# Fitting an antibody to an S4 domain protein

This site on an RNA-binding S4 domain-containing protein from Thermotogales poses a mixed chemical problem. A binder has to cover exposed methionines and aromatic rings while leaving the neighbouring carboxylates and backbone groups either paired or in water.

The target sequence: MRIDKFLKLSGLIKRRKVSQEMIKAKMVKRNGITLKAGSRISEGDVLEIEFYNKRLKIRVKNLDPKKPEYEVLEETRVWSDSP

The starting antibody Fv: VH: QVQLQESGPGLVKPSETLSLTCTVSGGSVSTAYILFGWIRQPPGKGLEWIGSIGGLGLTYYNPSLKSRVTISVDTSKNQFSLKMNSMTAADTAVYYCARGPDPDPDVPPSEYRNALAYWGQGTLVTVSS VL: QSALTQPPSVSGAPGQRVAISCTGSSASIGKDNPVHWYQQLPRTAPKLLIYGNSYRPSGVPDRFSGSQSGTSASLVITGLQPEDEADYFCQSLDTSLSALVFGTGTKVTVL

Modelled complex:
């Protein structure tokens, strides 16, 4: 499964255009290596995703064609969210 | 390239609500790794951060202003906005909108995510009876 | 209160070196609180000059440099030029307030 499709279908990123922009901006890594647009991922891969407010580290649980699943391994917050 | 432009009234009466809009061109307000902010500067004084909104819609406010500030985004117009209630003469300032930097592949995101790389020209808001 | 402290003014002759301090606390300047610097020319918007303590955006001359140590940061201008006459502000994230905080500002005067 392509990384941009996974990010959208898993619900990590609501819009496919946003996920494509984040990949172009080199905000998505697998095992410390920056992914490119069109990069394919596999079950068991560990991904790091950089947001403006946090970094997520996830593991790909499955690649179900309709709703792939992930497990959050770590979340590092840069900001406390507004209540 | 990315450009920001503030728009709104230059004169506000005491106790009324300020409403400002920042129009973004050359980039999206929905960008998940970018912070968009409002900053003000009273004439002859320093900079004060008012609040920020991220491309995911989460907001962050200066604790001293939080009770009277709302920042929102309109993705259809590629704009983000400031509302500030209960304006007083102490709120007279130049108001800036600003945006975080473009990513640098040679720099960890933690080093730049809270910087403000793009600024509007500013708009003077005077609070006067 | 929540502001980073800067000297109100510094001055130097053309070609000289000036340094601007930015003093915070363990909540506002440290390893997890990178300091950013802005130049503000008269009647203009601030311009990002240094980010992440020491990185220069494209187009910023290498005579501007930044550093951070302990709970303080410093902006150094070498080879001072007339166009460097401006106000300079530091900025960081204060993690105890969950707020962006600016320094009090420093006016650089070129003699």
């Amino acid at each position: 499964m392509r990384i941009d499709k996974f990010l959208k279908l898993s619900g990590l990123i609501k819009r496919r255009k946003v996920s494509q922009e984040m990949i172009k901006a080199k905000m998505v890594k697998r095992n410390g290596i920056t992914l490119k647009a069109g990069s394919r991922i596999s079950e068991g891969d560990v991904l790091e995703i950089e947001f403006y407010n946090k970094r997520l580290k996830i593991r790909v649980k499955n690649l179900d064609p309709k709703k792939p699943e992930y497990e959050v391994l770590e979340e590092t917050r840069v900001w406390s969210d507004s209540p | 390239q990315v450009q920001l432009q503030e728009s709104g009234p230059g004169l506000v009466k005491p106790s009324e609500t300020l409403s400002l809009t920042c129009t973004v061109s050359g980039g999206s307000v929905s960008t998940a790794y970018i912070l968009f902010g409002w900053i003000r500067q009273p004439p002859g004084k320093g900079l004060e951060w008012i609040g920020s909104i991220g491309g995911l819609g989460l907001t962050y406010y200066n604790p001293s202003l939080k009770s009277r500030v709302t920042i929102s985004v309109d993705t259809s117009k590629n704009q983000f906005s400031l509302k500030m209630n209960s304006m007083t003469a102490a709120d007279t300032a130049v108001y800036y909108c600003a945006r975080g930097p473009d990513p640098d592949p040679d720099v960890p995101p933690s080093e730049y995510r809270n910087a403000l790389a793009y600024w509007g020209q500013g708009t003077l808001v005077t609070v006067s009876s | 209160q929540s502001a980073l402290t800067q000297p109100p003014s510094v001055s130097g002759a053309p070609g000289q070196r000036v340094a601007i301090s930015c003093t915070g606390s363990s909540a506002s300047i440290g390893k997890d609180n990178p300091v950013h610097w802005y130049q503000q020319l008269p009647r203009t918007a601030p311009k990002l000059l240094i980010y992440g303590n020491s990185y220069r955006p494209s187009g910023v001359p290498d005579r501007f440099s930044g550093s951070q140590s302990g709970t303080s940061a410093s902006l150094v201008i070498t080879g001072l030029q007339p166009e460097d006459e401006a106000d300079y502000f530091c900025q960081s994230l204060d993690t105890s307030l969950s707020a962006l905080v600016f320094g009090t500002g420093t006016k650089v005067t070129v003699l």

All structures and outcomes here are computed, and none has been confirmed by experiment. Numbering runs sequentially along each chain, not by an antibody scheme. Binder residues are marked VH or VL, and unmarked residues belong to the target.

## CDR-H3 and the hydrophobic patches

The first mutant combines VH proline 103 to phenylalanine with VL leucine 100 to phenylalanine. The proline rests on Ala25 and Met27, the leucine on Trp79. Predicted affinity falls sharply, and no reliable binding arrangement emerges. Either ring may be too bulky, though the effects cannot be separated.

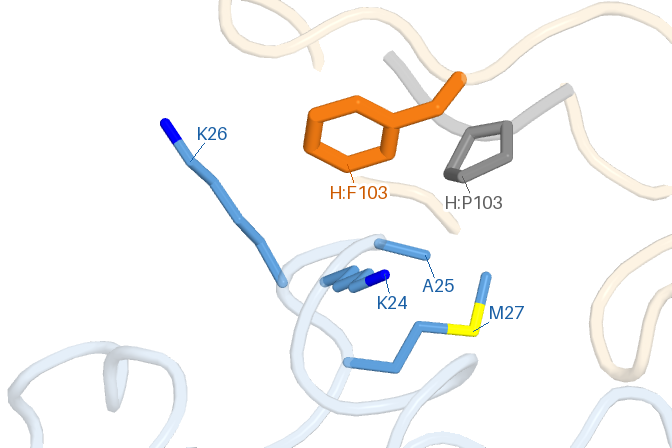
VH proline 103 to phenylalanine near Ala25 and Met27, with the old side chain gray, the new one orange and target residues blue. In every panel, a dashed line is a polar contact in that particular model; the text counts only contacts that most of the models share.

VH tyrosine 112 to aspartate replaces another residue lying against Met27. The fall in predicted affinity is again large, with no dependable model of the complex. A short carboxylate is probably a poor substitute for a ring against methionine.

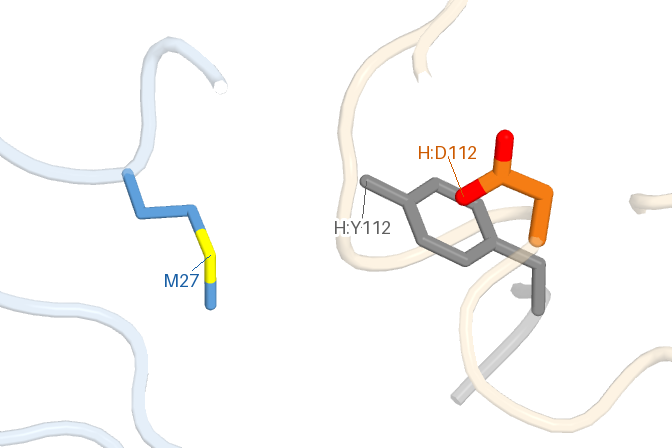
VH tyrosine 112 to aspartate beside Met27.

## CDR-H2 and CDR-H1

VH glycine 57 to leucine adds a side chain where the binder only grazes Tyr52. Predicted affinity holds about level, and the start remains the running best. The leucine hardly reaches Tyr52 either, suggesting that it finds little to bury.

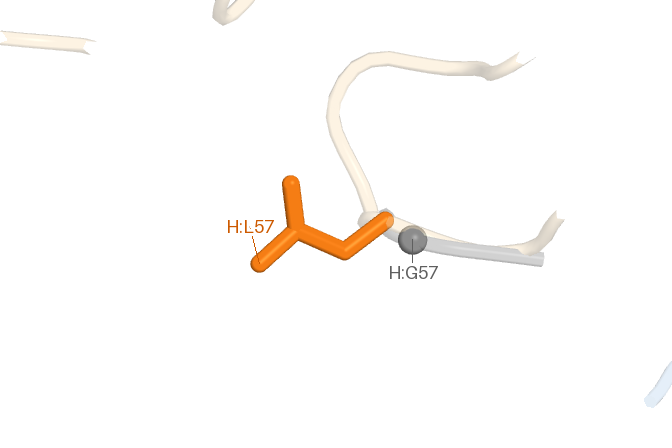
VH glycine 57 to leucine, with no target residue near enough to draw.

Next door, VH leucine 58 to phenylalanine alters a residue whose backbone hydrogen bonds to Tyr52. Predicted affinity falls, and the binder's placement becomes uncertain. The ring may disturb how this stretch of loop sits.

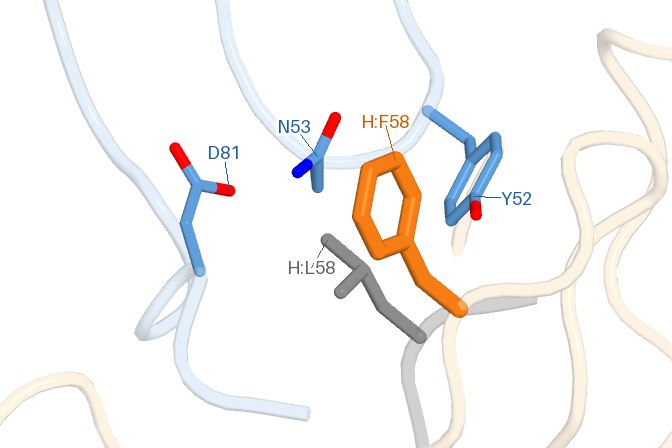
VH leucine 58 to phenylalanine with Tyr52, Asn53 and Asp81.

VH tyrosine 33 to glutamate removes a CDR-H1 ring that spans Met22, Ala25 and Met27. Predicted affinity falls steeply. No trustworthy complex is modelled, plausibly because a charge now faces a nonpolar patch.

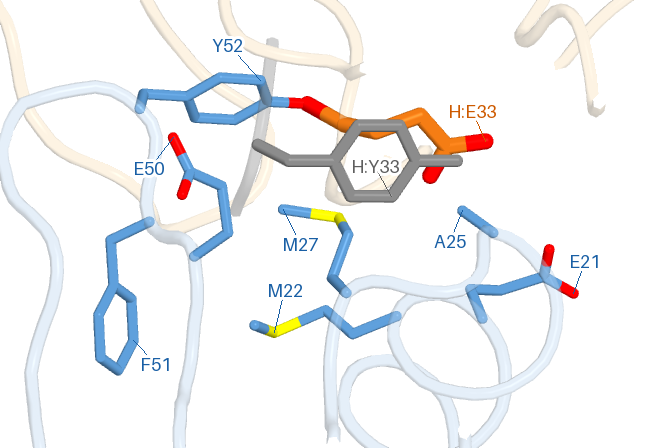
VH tyrosine 33 to glutamate near Glu21, Met22, Ala25 and Met27.

## The rim near the target's tail

This mutant pairs VH threonine 59 to glycine with VL serine 98 to asparagine. The threonine's backbone hydrogen bonds to Ser82, and the CDR-L3 serine bonds to the backbone of Ser80. Predicted affinity rises, and both mutations carry forward in the new running best.

VL Asn98 keeps the hydrogen bond and also nestles against Ser80, while VH Gly59 makes no lasting contact. Elsewhere, VH Leu58 settles onto Tyr52 and VH Pro103 leaves Ala25. The added packing or a more flexible CDR-H2 could be responsible, but neither mutation is tested alone.

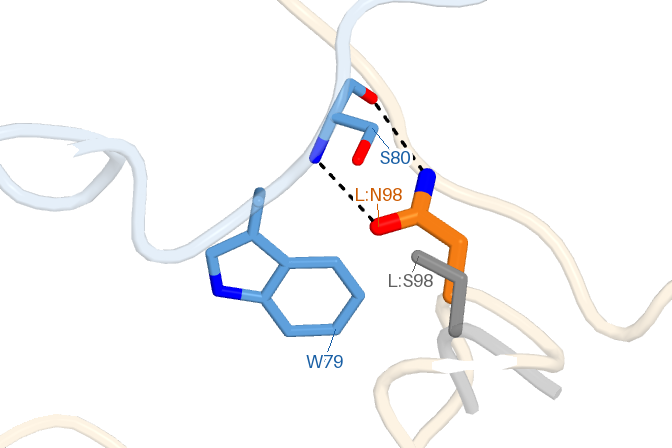
VL serine 98 to asparagine beside Trp79 and Ser80.

On that background, VH leucine 58 to tyrosine replaces the side chain now resting on Tyr52. The result is a fall in predicted affinity. A backbone hydrogen bond to Tyr52 takes the place of the packing, and VH Asn114 loses both its hydrogen bond and its packing with Trp79. Together with the phenylalanine result, this suggests that aromatic rings fit poorly here.

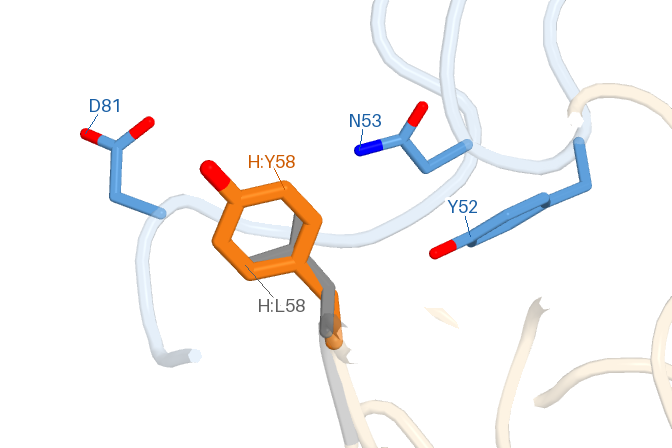
VH leucine 58 to tyrosine with Tyr52, Asn53 and Asp81.

## The methionine patch and the Tyr52 loop

VH tyrosine 33 to valine puts a small hydrophobic group where the ring covers Met22, Ala25 and Met27. Predicted affinity falls. Valine still reaches those residues, plus Glu21, but VH Ala32 trades Met22, Phe51 and its backbone pairing with Tyr52 for Val18 and Glu21. Hydrophobicity alone seems insufficient, and the ring may also hold CDR-H1 in register.

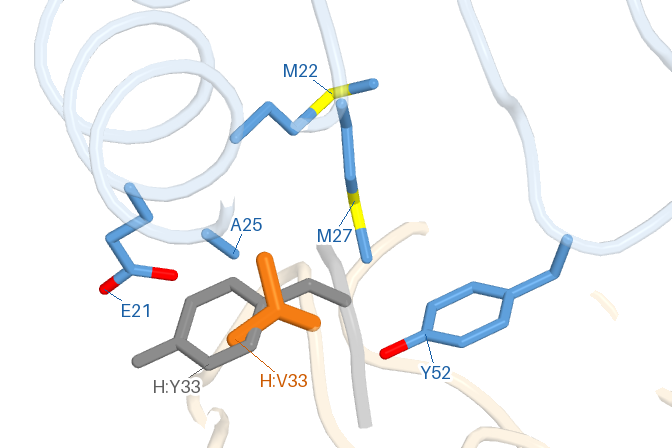
VH tyrosine 33 to valine near Met22, Ala25 and Met27, with the old binder overlaid on the new pose.

VH glycine 57 to aspartate comes together with VH proline 109 to phenylalanine. The glycine skims Tyr52, and the CDR-H3 proline sits on Met27 and Glu50. Here predicted affinity falls. The aspartate finds no stable partner, while the phenylalanine adds Tyr52 to the proline's contacts. The binder shifts, and VH Ala32 makes the same trade as in the valine mutant, which may outweigh the extra packing.

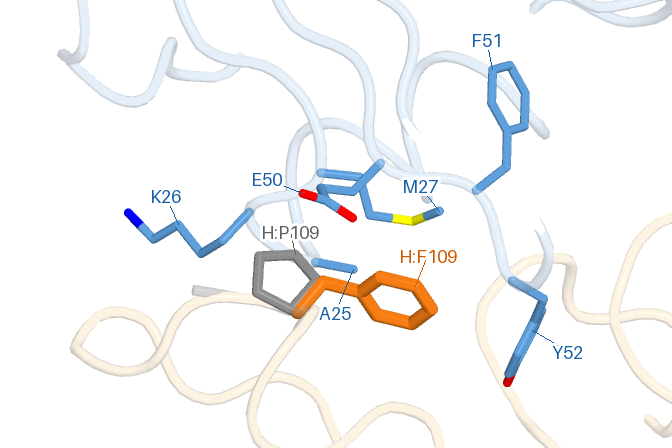
VH proline 109 to phenylalanine near Met27, Glu50 and Tyr52, with the old binder overlaid on the new pose.

Another mutant joins VH leucine 56 to serine with VL asparagine 98 to lysine. The leucine covers Phe51 and Tyr52, and the asparagine holds Ser80. Predicted affinity falls a long way, leaving no convincing bound structure. Uncovering the aromatic rings is a likely cost, although the lysine may contribute.

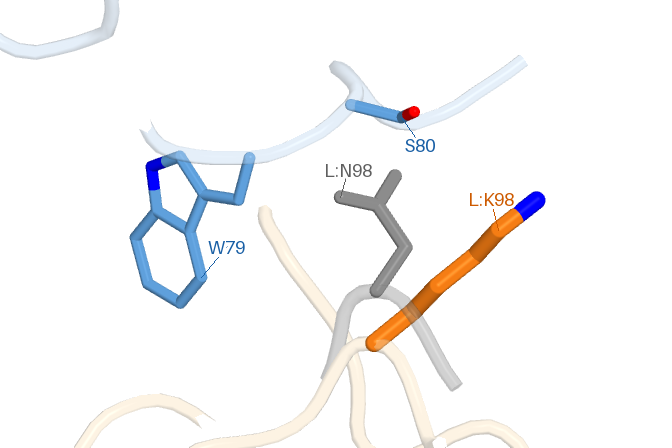
VL asparagine 98 to lysine beside Trp79 and Ser80.

VH isoleucine 34 to valine trims a residue in marginal contact with Tyr52, while VH proline 109 to glutamine revisits the position on Met27 and Glu50. For this pair, predicted affinity falls. The valine stays marginal, and the glutamine keeps Glu50 but loses Met27. Proline's compact, rigid ring may suit this spot, though neither replacement for it is tested alone.

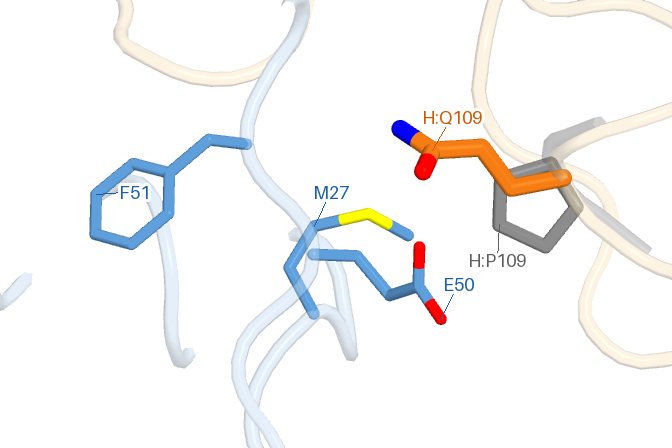
VH proline 109 to glutamine with Met27, Glu50 and Phe51.

## Around Tyr52 and Trp79

VH glycine 54 to glutamate is combined with VL leucine 100 to lysine. The CDR-H2 glycine just brushes Tyr52, and the leucine lies on Trp79. A large fall in predicted affinity follows, and the binder cannot be placed with confidence. Both mutations bring charge next to aromatic surface, where shedding water is probably costly.

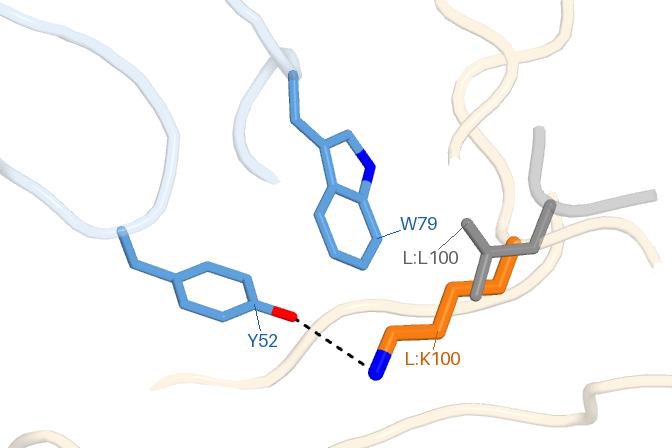
VL leucine 100 to lysine near Tyr52 and Trp79.

VH glycine 54 to phenylalanine changes only that glancing contact with Tyr52. Predicted affinity falls. The new ring does lie against Tyr52, but VH Ala32 gives up Met22, Phe51 and its backbone bond to Tyr52. Glycine may leave room that the neighbouring loop needs to seat properly.

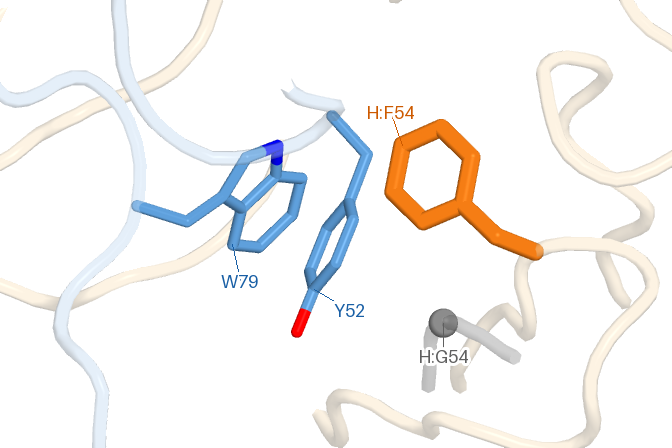
VH glycine 54 to phenylalanine near Tyr52 and Trp79.

VH leucine 58 to serine, with VL asparagine 98 to lysine, changes residues that meet Tyr52 and Ser80 respectively. Against the running best, predicted affinity falls. The serine still contacts Tyr52, while the lysine touches Ser80 without the hydrogen bond, and VL Leu93 loses Val78. The missing bond may matter, as may the smaller VH side chain.

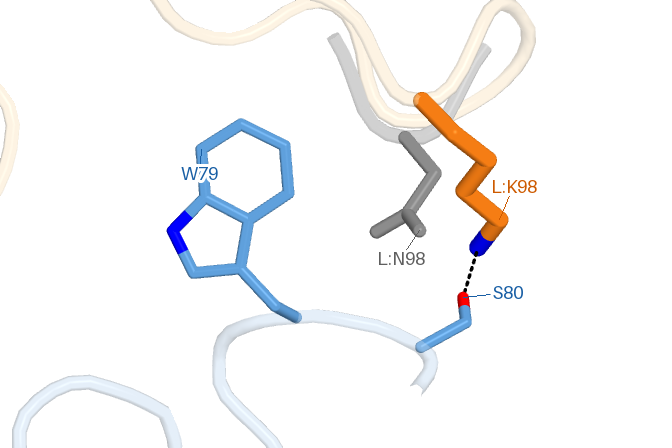
VL asparagine 98 to lysine with Trp79 and Ser80.

VH threonine 31 to serine removes a methyl group from a CDR-H1 residue that scarcely meets Tyr52. Predicted affinity rises sharply, making this the running best. The serine remains peripheral, but the backbones of VH Leu56 and VH Leu58 now hydrogen bond to Tyr52, and VH Leu58 stops packing against it. The loops may settle more favourably, although the serine's own contacts do not explain the gain.

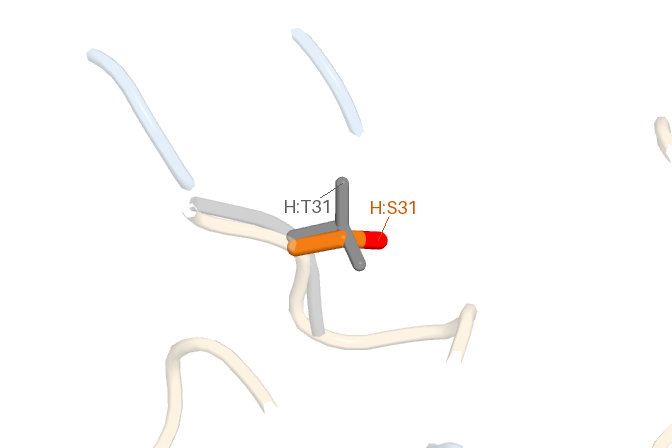
VH threonine 31 to serine, with no target residue close enough to show.

From there, VH glycine 54 to phenylalanine is paired with VL asparagine 98 to serine. The glycine lies at the edge of Tyr52, and the asparagine both bonds and packs with Ser80. Predicted affinity falls heavily. The ring reaches Tyr52 and Trp79, and the serine hydrogen bonds to Ser80, but the binder moves. VH Ala32 loses Met22 and its Tyr52 backbone bond, and VH Leu35 leaves Tyr52. This resembles the disruption from the ring alone, though the serine may add to it.

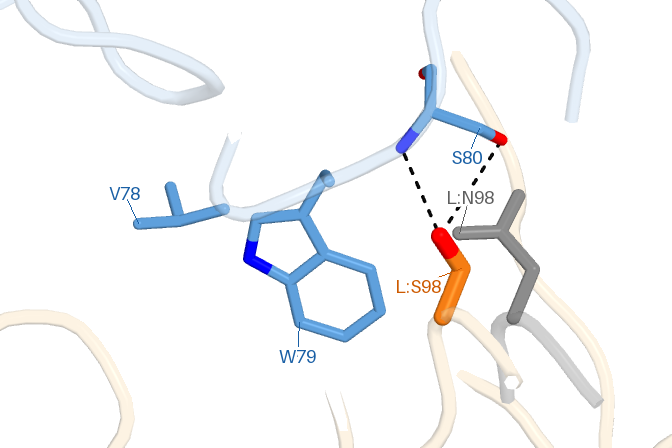
VL asparagine 98 to serine with Val78, Trp79 and Ser80.

## The whole interface

The best design overall carries VH threonine 31 to serine, VH threonine 59 to glycine and VL serine 98 to asparagine. Its predicted affinity is far above that of the start, and its interface is modelled with moderate confidence.

Its sequence: VH: QVQLQESGPGLVKPSETLSLTCTVSGGSVSSAYILFGWIRQPPGKGLEWIGSIGGLGLGYYNPSLKSRVTISVDTSKNQFSLKMNSMTAADTAVYYCARGPDPDPDVPPSEYRNALAYWGQGTLVTVSS VL: QSALTQPPSVSGAPGQRVAISCTGSSASIGKDNPVHWYQQLPRTAPKLLIYGNSYRPSGVPDRFSGSQSGTSASLVITGLQPEDEADYFCQSLDTSLNALVFGTGTKVTVL

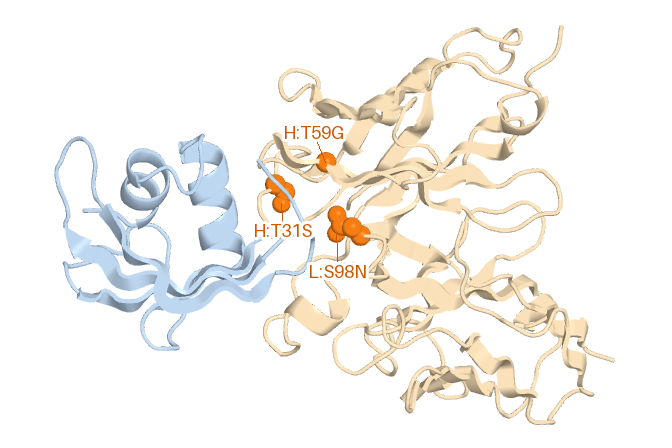
The final complex, with the target pale blue, the binder pale orange and side chains that differ from the start as orange spheres.

The predictions favour closely fitted nonpolar cover. VH Tyr33, VH Pro103 and VH Pro109 lie over the methionine patch, and tyrosine is preferred to aspartate at VH 112. VH Leu56 covers Phe51 and Tyr52, VH Leu35 and VH Tyr60 bridge Tyr52 and Trp79, and VH Trp49, VL Leu93 and VL Leu100 surround Trp79.

The favoured polar contacts are the salt bridge from VH Arg113 to Glu50, hydrogen bonds from VH Asn114 to Trp79 and from VL Asn98 to Ser80, and backbone bonds to Tyr52 from VH Ala32, VH Leu56 and VH Leu58. Small residues fare best nearby, with serine at VH 31 and glycine at VH 54.

For predicted affinity, avoid charge against the hydrophobic patches, aromatic rings at VH 54 or VH 58, and any new contact that costs VH Ala32 its backbone pairing with Tyr52.